# Side-chain changes in a nanobody against a bacterial thioredoxin family protein

The target is a bacterial thioredoxin family protein: MDVCLLYFEDCPSWKVTDRRLVAIATEHPEVRIRRQRVETLEQAERVGFRGSPTVLVDGADAFGSPDSAAGLSCRVYRTADGLAGAPTLEQLHAALGLTQEVTR

The starting nanobody, numbered sequentially along its chain, is: QVQLQESGGGLVQAGGSLRLSCAASGSTSSIVTMGWYRQAPGKLRELVAAIFSDGTTIYADSVKGRFTISRDNAKNTVYLQMNSLKAEDTAVYYCNALGDPGSEFEHYWGQGTQVTVSS

Computed backbone of the complex, before any changes:
């Protein structure tokens, strides 16, 4: 499983997501994690960047919907604690399919 | 590249203690996490404890209160203090370092050290 963190430097919430992905890689060392900095709209369109942070799982946006568009912006995630700039650890586990065998 | 050298395993009676050590060498400035995993025969390898670069620690529920992970930054060494050992703690214990050399995180593994807890 390949996970790619796409980020825009000026949106600091990618650092929160990065730290959560490090925790996931520590729990699940079989998950490969890389980062890719996005600096231009042309890059964003090419890689499917839909705001910082974007999390790709095997090349697909783990939190994307048909109404999401590529752009150099700060992304908002709807979480159990309200709106945030990063998905929660629980949301990341679910998006990566890592919680059902070990939970409980 | 990171190399890991483990030590401290062995045979111990139930209720006893052991201290595992793991010394890292090579590209150690890239390390973001160090930790310990264990694998018992016929079981999957599981996380035991890890320490992050900011000093935050995490523990498996089965070892909380009994095991303590710590780090000596000057020596690039992590320790696992294992107290109140139980037969169920018997496993091969592996040191791991997670490196961030730039764009892709990479795991480095020790060769493992056997811990055997006799009743």
């Amino acid at each position: 499983m390949d996970v790619c963190l796409l980020y825009f430097e000026d949106c600091p919430s990618w650092k929160v997501t990065d730290r959560r992905l490090v925790a996931i890689a520590t729990e699940h060392p079989e998950v490969r994690i890389r980062r890719q900095r996005v600096e231009t709209l042309e890059q964003a369109e090419r890689v499917g960047f839909r705001g910082s942070p974007t999390v790709l799982v095997d090349g697909a946006d783990a939190f994307g919907s048909p109404d999401s568009a590529a752009g150099l912006s700060c992304r908002v995630y709807r979480t159990a604690d309200g709106l945030a700039g990063a998905p929660t650890l629980e949301q990341l586990h679910a998006a990566l399919g890592l919680t059902q065998e070990v939970t409980r | 590249q990171v190399q890991l050298q483990e030590s401290g395993g062995g045979l111990v009676q139930a209720g006893g203690s052991l201290r595992l050590s793991c010394a890292a060498s090579g590209s150690t400035s890239s390390i973001v996490t160090m930790g310990w995993y264990r694998q018992a025969p016929g079981k999957l390898r599981e996380l035991v404890a890890a320490i992050f670069s900011d000093g935050t620690t995490i523990y498996a529920d089965s070892v909380k209160g009994r095991f303590t992970i710590s780090r000596d930054n000057a020596k690039n060494t992590v320790y696992l203090q294992m107290n109140s050992l139980k037969a169920e703690d018997t496993a091969v214990y592996y040191c791991n370092a997670l490196g961030d050399p730039g764009s892709e995180f990479e795991h480095y593994w020790g060769q493992g050290t056997q811990v055997t807890v006799s009743s």

All structures and outcomes here are computed, and none rests on a binding measurement.

## Trial 1: Leu32 and Gln104

Leucine in place of Val32 with glutamine in place of Glu104 is predicted to preserve the starting design's affinity. In CDR1, the longer leucine firms up a marginal contact with target Val22. In CDR3, neutral glutamine still rests against target Arg34 but gives up the salt bridge to Arg32, which suggests that this bridge is dispensable. The starting design remains the current lead.

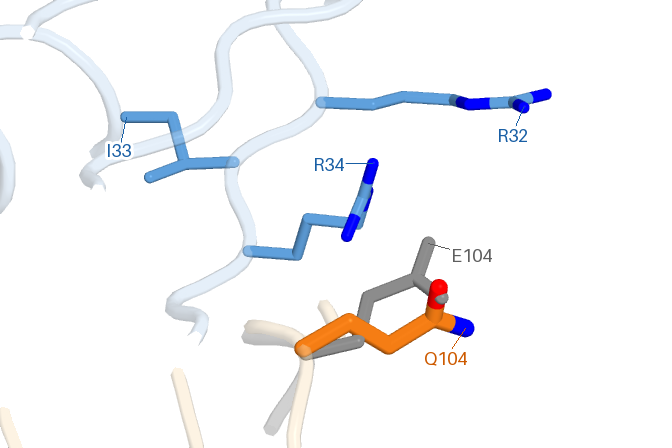
Glutamine (orange) in place of Glu104 (gray), with target Arg32, Ile33 and Arg34 (blue). These views use one predicted model apiece and draw its polar contacts as dashes; the discussion ignores those that don't recur across predictions.

## Trial 2: Gln56, Met98 and Phe102

With glutamine in place of Thr56, methionine in place of Leu98 and phenylalanine in place of Gly102, the binder is expected to hold the target far less firmly. Originally, Thr56 hydrogen-bonds to target Arg19, Leu98 grazes the target helix, and the Gly102 backbone bonds to target Arg35. No reliable complex emerges, so crowding by the larger replacements is only a conjecture.

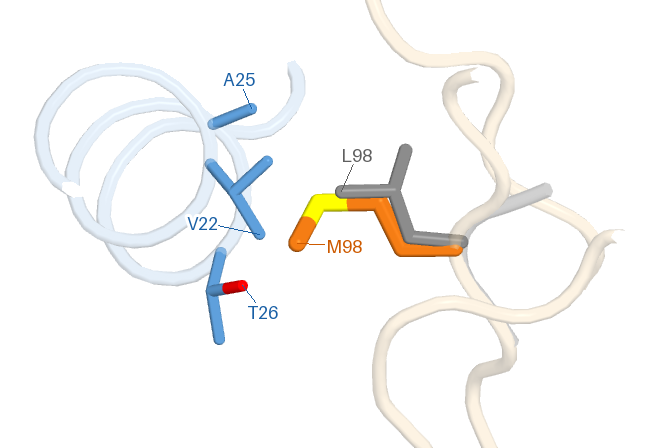
Methionine in place of Leu98, overlaid on the earlier pose beside target Val22, Ala25 and Thr26.

## Trial 3: Ala102, Ala103 and Arg107

Alanine in place of both Gly102 and Ser103, with arginine in place of His107, brings a predicted loss in affinity. Ala102 loses the backbone hydrogen bond to target Arg35, while Ala103 retains its own. Arg107 keeps histidine's bond to the backbone of target Ala25 and adds others at Pro29 and Val31. These contacts do not readily explain the loss, and the changes are dropped.

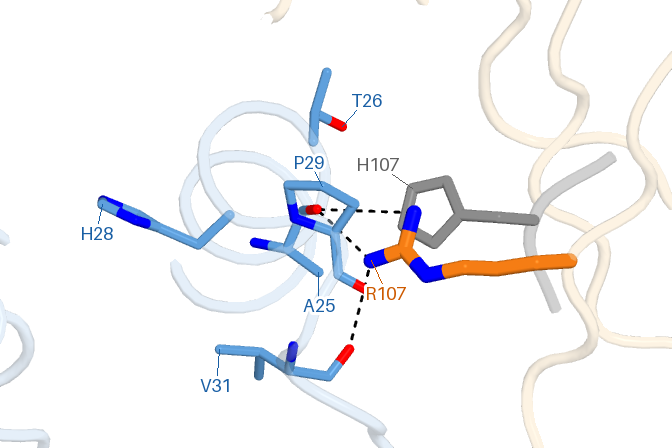
Arginine in place of His107, near target Ala25, Pro29 and Val31.

## Trial 4: Thr58 and Gln103

With threonine in place of Ile58 and glutamine in place of Ser103, the modelled binder appears to match the current lead. The shorter residue 58, in CDR2, loses a faint contact with target Thr26. Gln103 pairs with target Arg35 as serine does, through main-chain atoms that need no particular side chain. Neither change is kept.

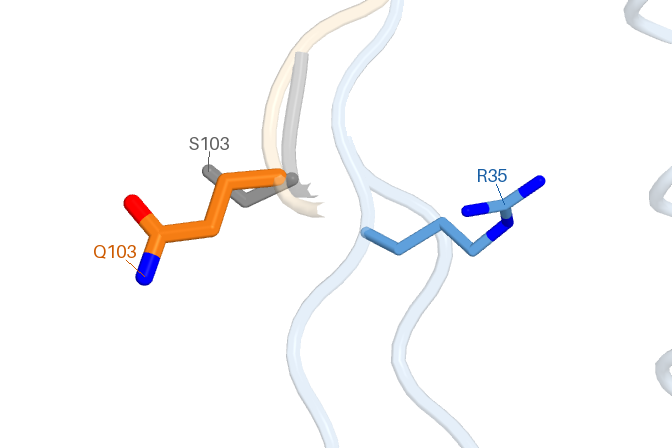
Glutamine in place of Ser103, beside target Arg35.

## Trial 5: Met52 and Ile105

Methionine in place of Phe52 with isoleucine in place of Phe105 is predicted to reduce affinity sharply. In the current lead, Phe52 lies against target Val22 and Ala23, and Phe105 against Val22, Ile33 and Arg35. The variant has no dependable pose. Both replacements are hydrophobic, so at least one site may need the broad, flat face of a ring.

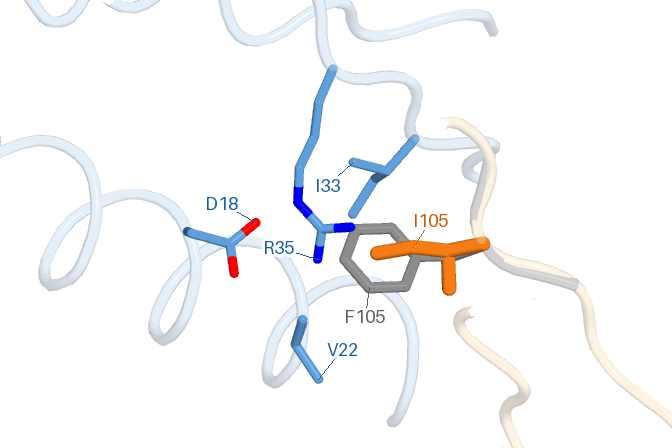
Isoleucine in place of Phe105, with target Asp18, Val22, Ile33 and Arg35.

## Trial 6: Ile33, Leu50 and Pro98

With isoleucine in place of Thr33, leucine in place of Ala50 and proline in place of Leu98, the predicted hold on the target is much weaker. All three original residues meet target Thr26, the latter two only lightly. No credible complex forms. Extra bulk may obstruct the helix, or proline may distort the base of CDR3.

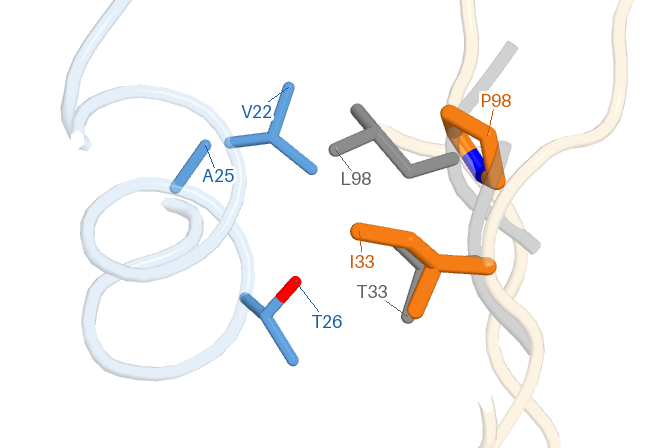
Isoleucine in place of Thr33 and proline in place of Leu98, overlaid on the earlier pose by target Val22, Ala25 and Thr26.

## Trial 7: Val104 and Tyr105

Valine in place of Glu104 with tyrosine in place of Phe105 gives a computed gain in affinity. Valine forfeits the bridge to target Arg32 but still lies against Arg34. Tyrosine retains the ring's contacts with target Val22 and Ile33 and adds hydrogen bonds to Asp18 and Arg35. Its hydroxyl plausibly suits this charged rim of a hydrophobic patch, although valine may also contribute. This variant becomes the current lead.

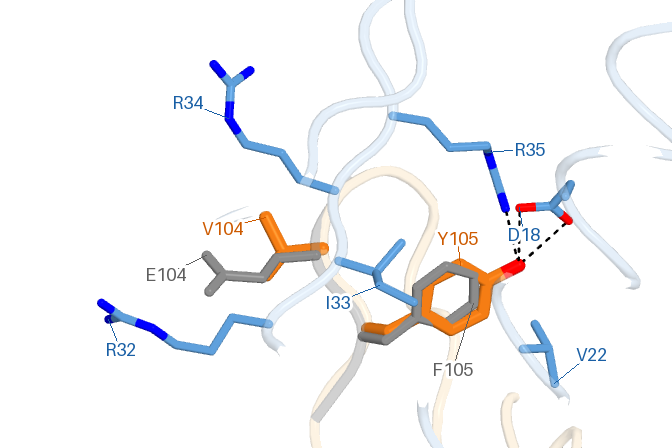
Tyrosine in place of Phe105 and valine in place of Glu104, with target Asp18, Val22 and Arg32 through Arg35.

## Trial 8: Tyr100, Gln103 and Lys107

With tyrosine in place of Asp100, glutamine in place of Ser103 and lysine in place of His107, the binder is predicted to underperform the current lead badly. Its pose is too uncertain to interpret. Since Gln103 is tolerated in trial 4, suspicion falls on removing Asp100's salt bridge to target Arg35, or His107's fit against target Ala25 and Pro29.

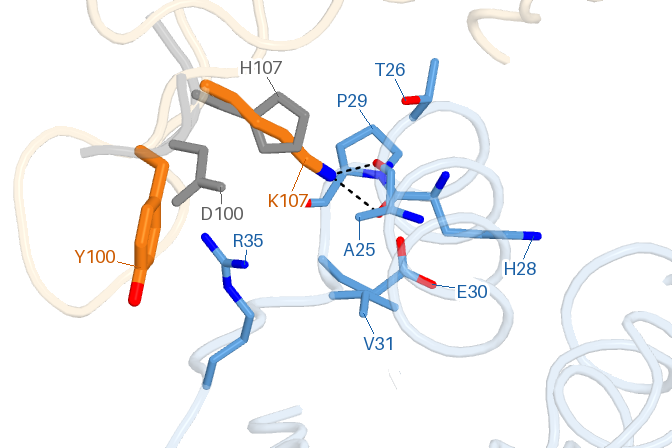
Lysine in place of His107 and tyrosine in place of Asp100, with target Ala25, Pro29 and Arg35.

## Trial 9: Val33, Tyr52 and Asn102

Valine in place of Thr33, tyrosine in place of Phe52 and asparagine in place of Gly102 are together predicted to enhance affinity. Val33 only brushes the target helix, Tyr52 keeps target Val22 but leaves Arg19 and Ala23, and Asn102 loses the backbone bond to target Arg35. Although binder Ser103 now leans on Arg35, the contacts do not account for the gain. All three changes pass into the current lead.

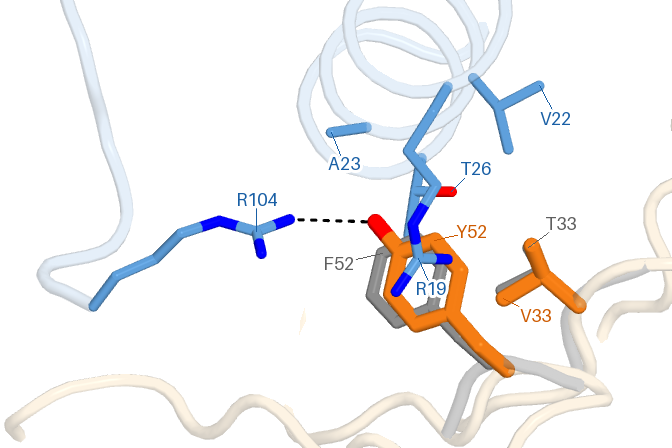
Tyrosine in place of Phe52 and valine in place of Thr33, near target Arg19, Val22, Ala23 and Thr26.

## Trial 10: Asp53, Gly56, Thr58 and Asp103

With aspartate in place of both Ser53 and Ser103, glycine in place of Thr56 and threonine in place of Ile58, the binder is expected to hold the target about as firmly. Asp53 forms a salt bridge with target Arg19, and Asp103 another with Arg35. Gly56 loses the hydrogen bond to Arg19, and Thr58 makes no lasting contact. Gains and losses may cancel, or surface ion pairs may barely repay the cost of shedding water. The current lead stands.

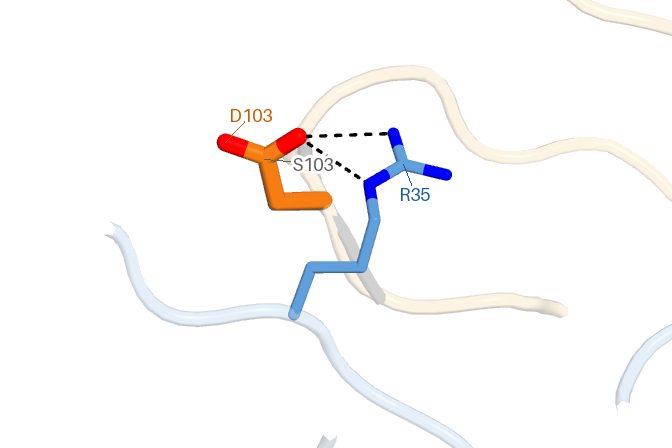
Aspartate in place of Ser103, beside target Arg35.

## Trial 11: Thr58, Ala99, Gly103 and Ile104

Threonine in place of Ile58, alanine in place of Gly99, glycine in place of Ser103 and isoleucine in place of Val104 yield essentially no change in predicted affinity. Thr58 and Ala99 make no steady contact, and Ile104 only skims target Ile33 and Arg34. Gly103 stops packing against target Arg35 but keeps the main-chain pairing, which may be what matters most there. None is carried forward.

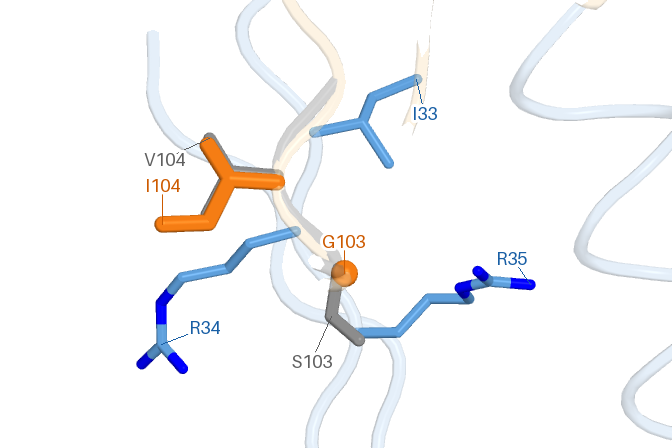
Glycine in place of Ser103 and isoleucine in place of Val104, with target Ile33, Arg34 and Arg35.

## Trial 12: Phe52, Ile56, Ala99 and Asp103

With phenylalanine in place of Tyr52, isoleucine in place of Thr56, alanine in place of Gly99 and aspartate in place of Ser103, the modelled binder appears to outbind the current lead. The restored Phe52 spreads from target Val22 onto Arg19, Ala23 and Thr26. Ile56 trades a hydrogen bond to Arg19 for packing against target Arg104, while binder Leu47 and Ile58 reach Val102 in the same target tail.

Asp103 bridges to target Arg35, and Ala99 makes no steady contact. Both appear earlier without a gain, so the wider nonpolar surface of CDR2 is the likelier, though unisolated, cause. This variant is now the current lead.

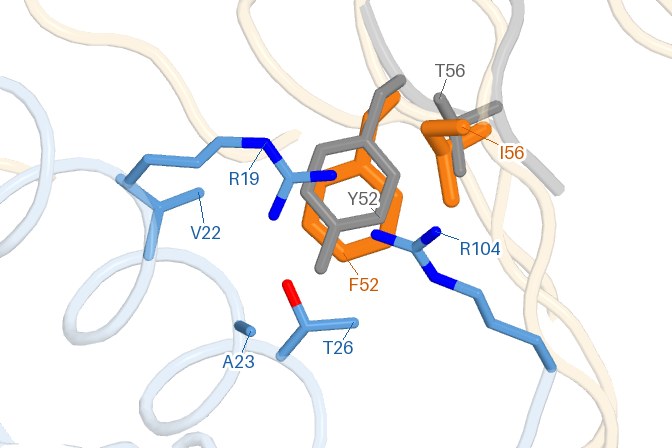
Phenylalanine in place of Tyr52 and isoleucine in place of Thr56, with target Arg19, Val22, Ala23, Thr26 and Arg104.

## Trial 13: Leu52, Thr58, Ile59 and Val98

Leucine in place of Phe52, threonine in place of Ile58, isoleucine in place of Tyr59 and valine in place of Leu98 are predicted to reduce affinity severely. Leu52 retains only a glancing contact with target Arg19, and Val98 one with Thr26. Thr58 leaves target Val102 and Thr103, and Ile59 loses the main-chain pairing with Thr103. Releasing helix and tail together probably explains the loss. Thr58, tolerated earlier, may cost more now that the tail is engaged.

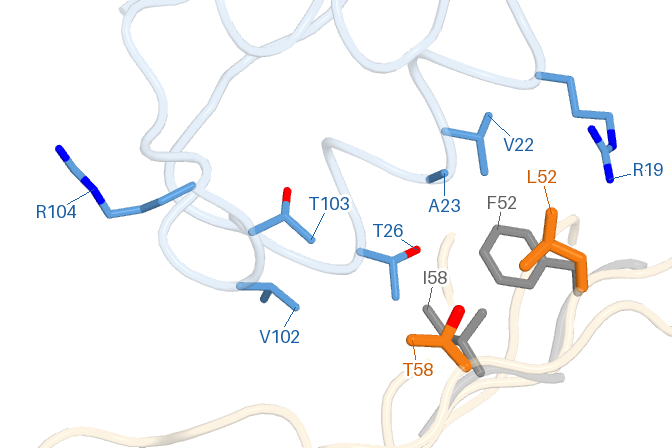
Leucine in place of Phe52 and threonine in place of Ile58, with target Arg19, Val22, Val102 and Thr103.

## Trial 14: Asp29 and Arg34

With aspartate in place of Ser29 and arginine in place of Met34, the predicted hold on the target is about as firm. Neither CDR1 position makes steady contact before or after, so the new charges presumably have no partner on the target. The current lead is retained.

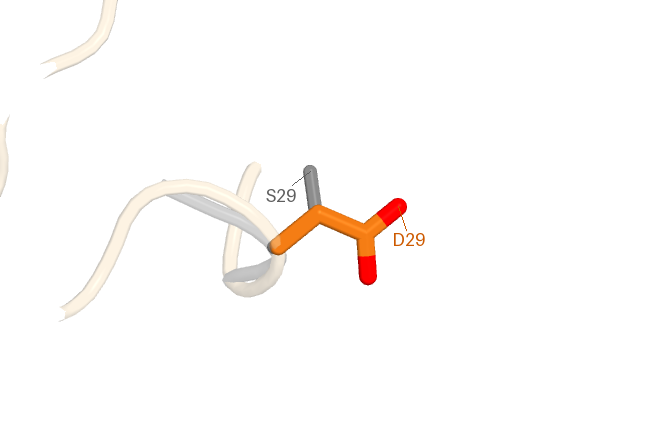
Aspartate in place of Ser29, with no target residue close enough to draw.

## Trial 15: Met58, Pro59, Gly103 and Phe105

Methionine in place of Ile58, proline in place of Tyr59, glycine in place of Asp103 and phenylalanine in place of Tyr105 produce a computed loss in affinity. Met58 shifts from the target's tail to Ala23 and Glu27, and Pro59, which lacks an amide hydrogen, no longer pairs with target Thr103. Gly103 gives up the salt bridge to target Arg35, and Phe105 the hydrogen bonds to Asp18 and Arg35. Any of these may contribute, and none is adopted.

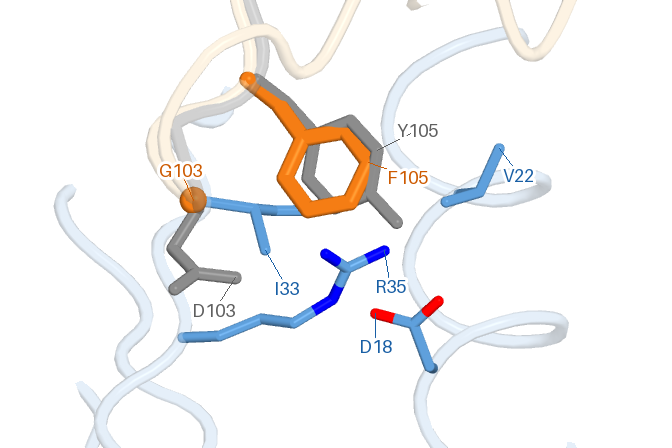
Phenylalanine in place of Tyr105 and glycine in place of Asp103, with target Asp18, Val22, Ile33 and Arg35.

## Trial 16: Gly100 and Asn105

With glycine in place of Asp100 and asparagine in place of Tyr105, the binder is predicted to fall far short of the current lead. Gly100 cannot bridge to target Arg35. Asn105 still hydrogen-bonds to Arg35 and the backbone of target Ile33, but the ring's packing and the bond to Asp18 vanish. Polar contacts alone seem insufficient here, though the lost charge may be equally responsible.

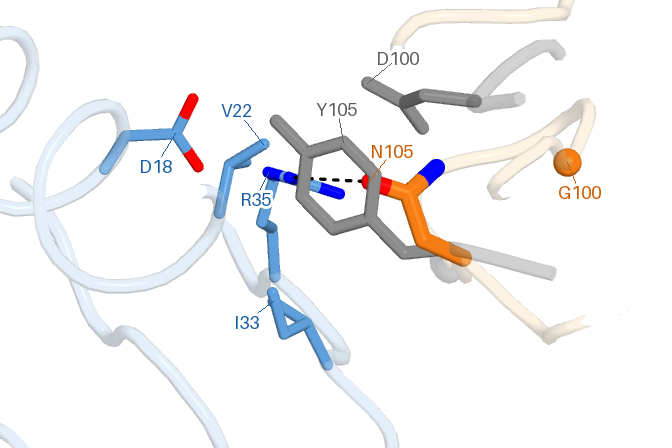
Asparagine in place of Tyr105 and glycine in place of Asp100, with target Asp18, Val22, Ile33 and Arg35.

## Trial 17: Glu33, Gly98 and Ser105

Glutamate in place of Val33, glycine in place of Leu98 and serine in place of Tyr105 are predicted to reduce affinity greatly. The binder adopts a different pose, in which none of the three makes steady contact. All three originals touch target Val22, so replacing them with charged or tiny residues plausibly dismantles the hydrophobic core of the interface.

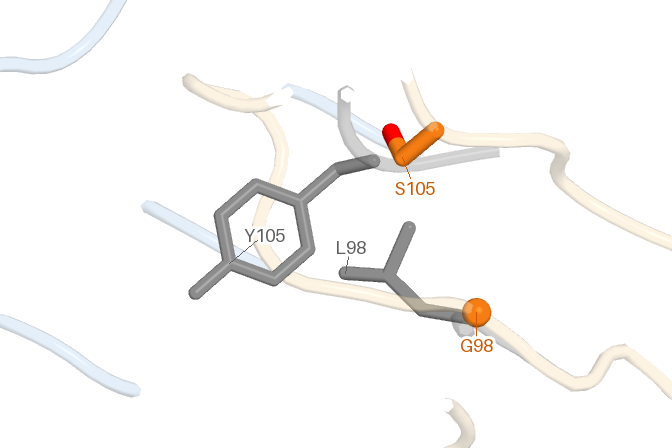
Serine in place of Tyr105 and glycine in place of Leu98, with the old binder overlaid on the new pose and no target residue near enough to draw.

## The final design

The best design is that of trial 12, predicted to bind far better than the start through a confidently modelled interface. It carries Val33, Ile56, Ala99, Asn102, Asp103, Val104 and Tyr105.

Its sequence is: QVQLQESGGGLVQAGGSLRLSCAASGSTSSIVVMGWYRQAPGKLRELVAAIFSDGITIYADSVKGRFTISRDNAKNTVYLQMNSLKAEDTAVYYCNALADPNDVYEHYWGQGTQVTVSS

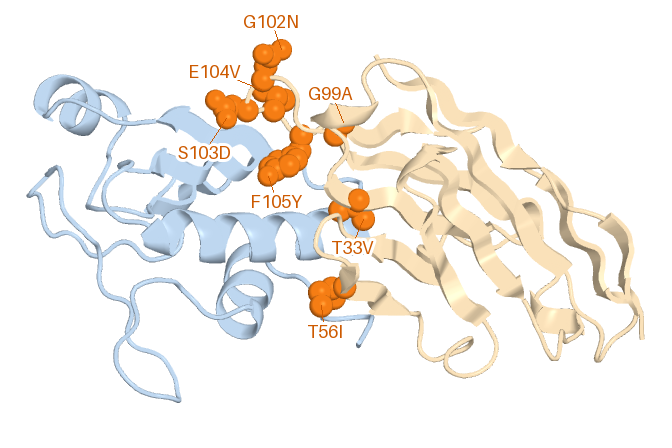
The final complex, with the target pale blue, the binder pale orange and side chains that differ from the start as orange spheres.

## What the target wants from a binder

The predictions favor aromatic rings at binder positions 52 and 105, flanking target Val22. Phenylalanine covers the helix most broadly at 52, while tyrosine at 105 also reaches target Asp18 and Arg35. They favor aspartates at 54 and 100, facing target Arg19 and Arg35, although position 54 is never varied. Position 103 pairs with Arg35 through its backbone and accepts several side chains, and position 104 needs no charge.

The modelled interface extends onto the target's tail through nonpolar Leu47, Ile56 and Ile58, the Tyr59 backbone and hydrogen bonds from Lys64. Binder Tyr37, His107 and Trp109 enclose target Pro29.

The predictions disfavor removing either ring, replacing Asp100, Leu98 or His107, and disturbing the tail contacts at 58 and 59. Each warning rests on changes made in combination, and added hydrogen bonds or salt bridges do not by themselves ensure a predicted gain.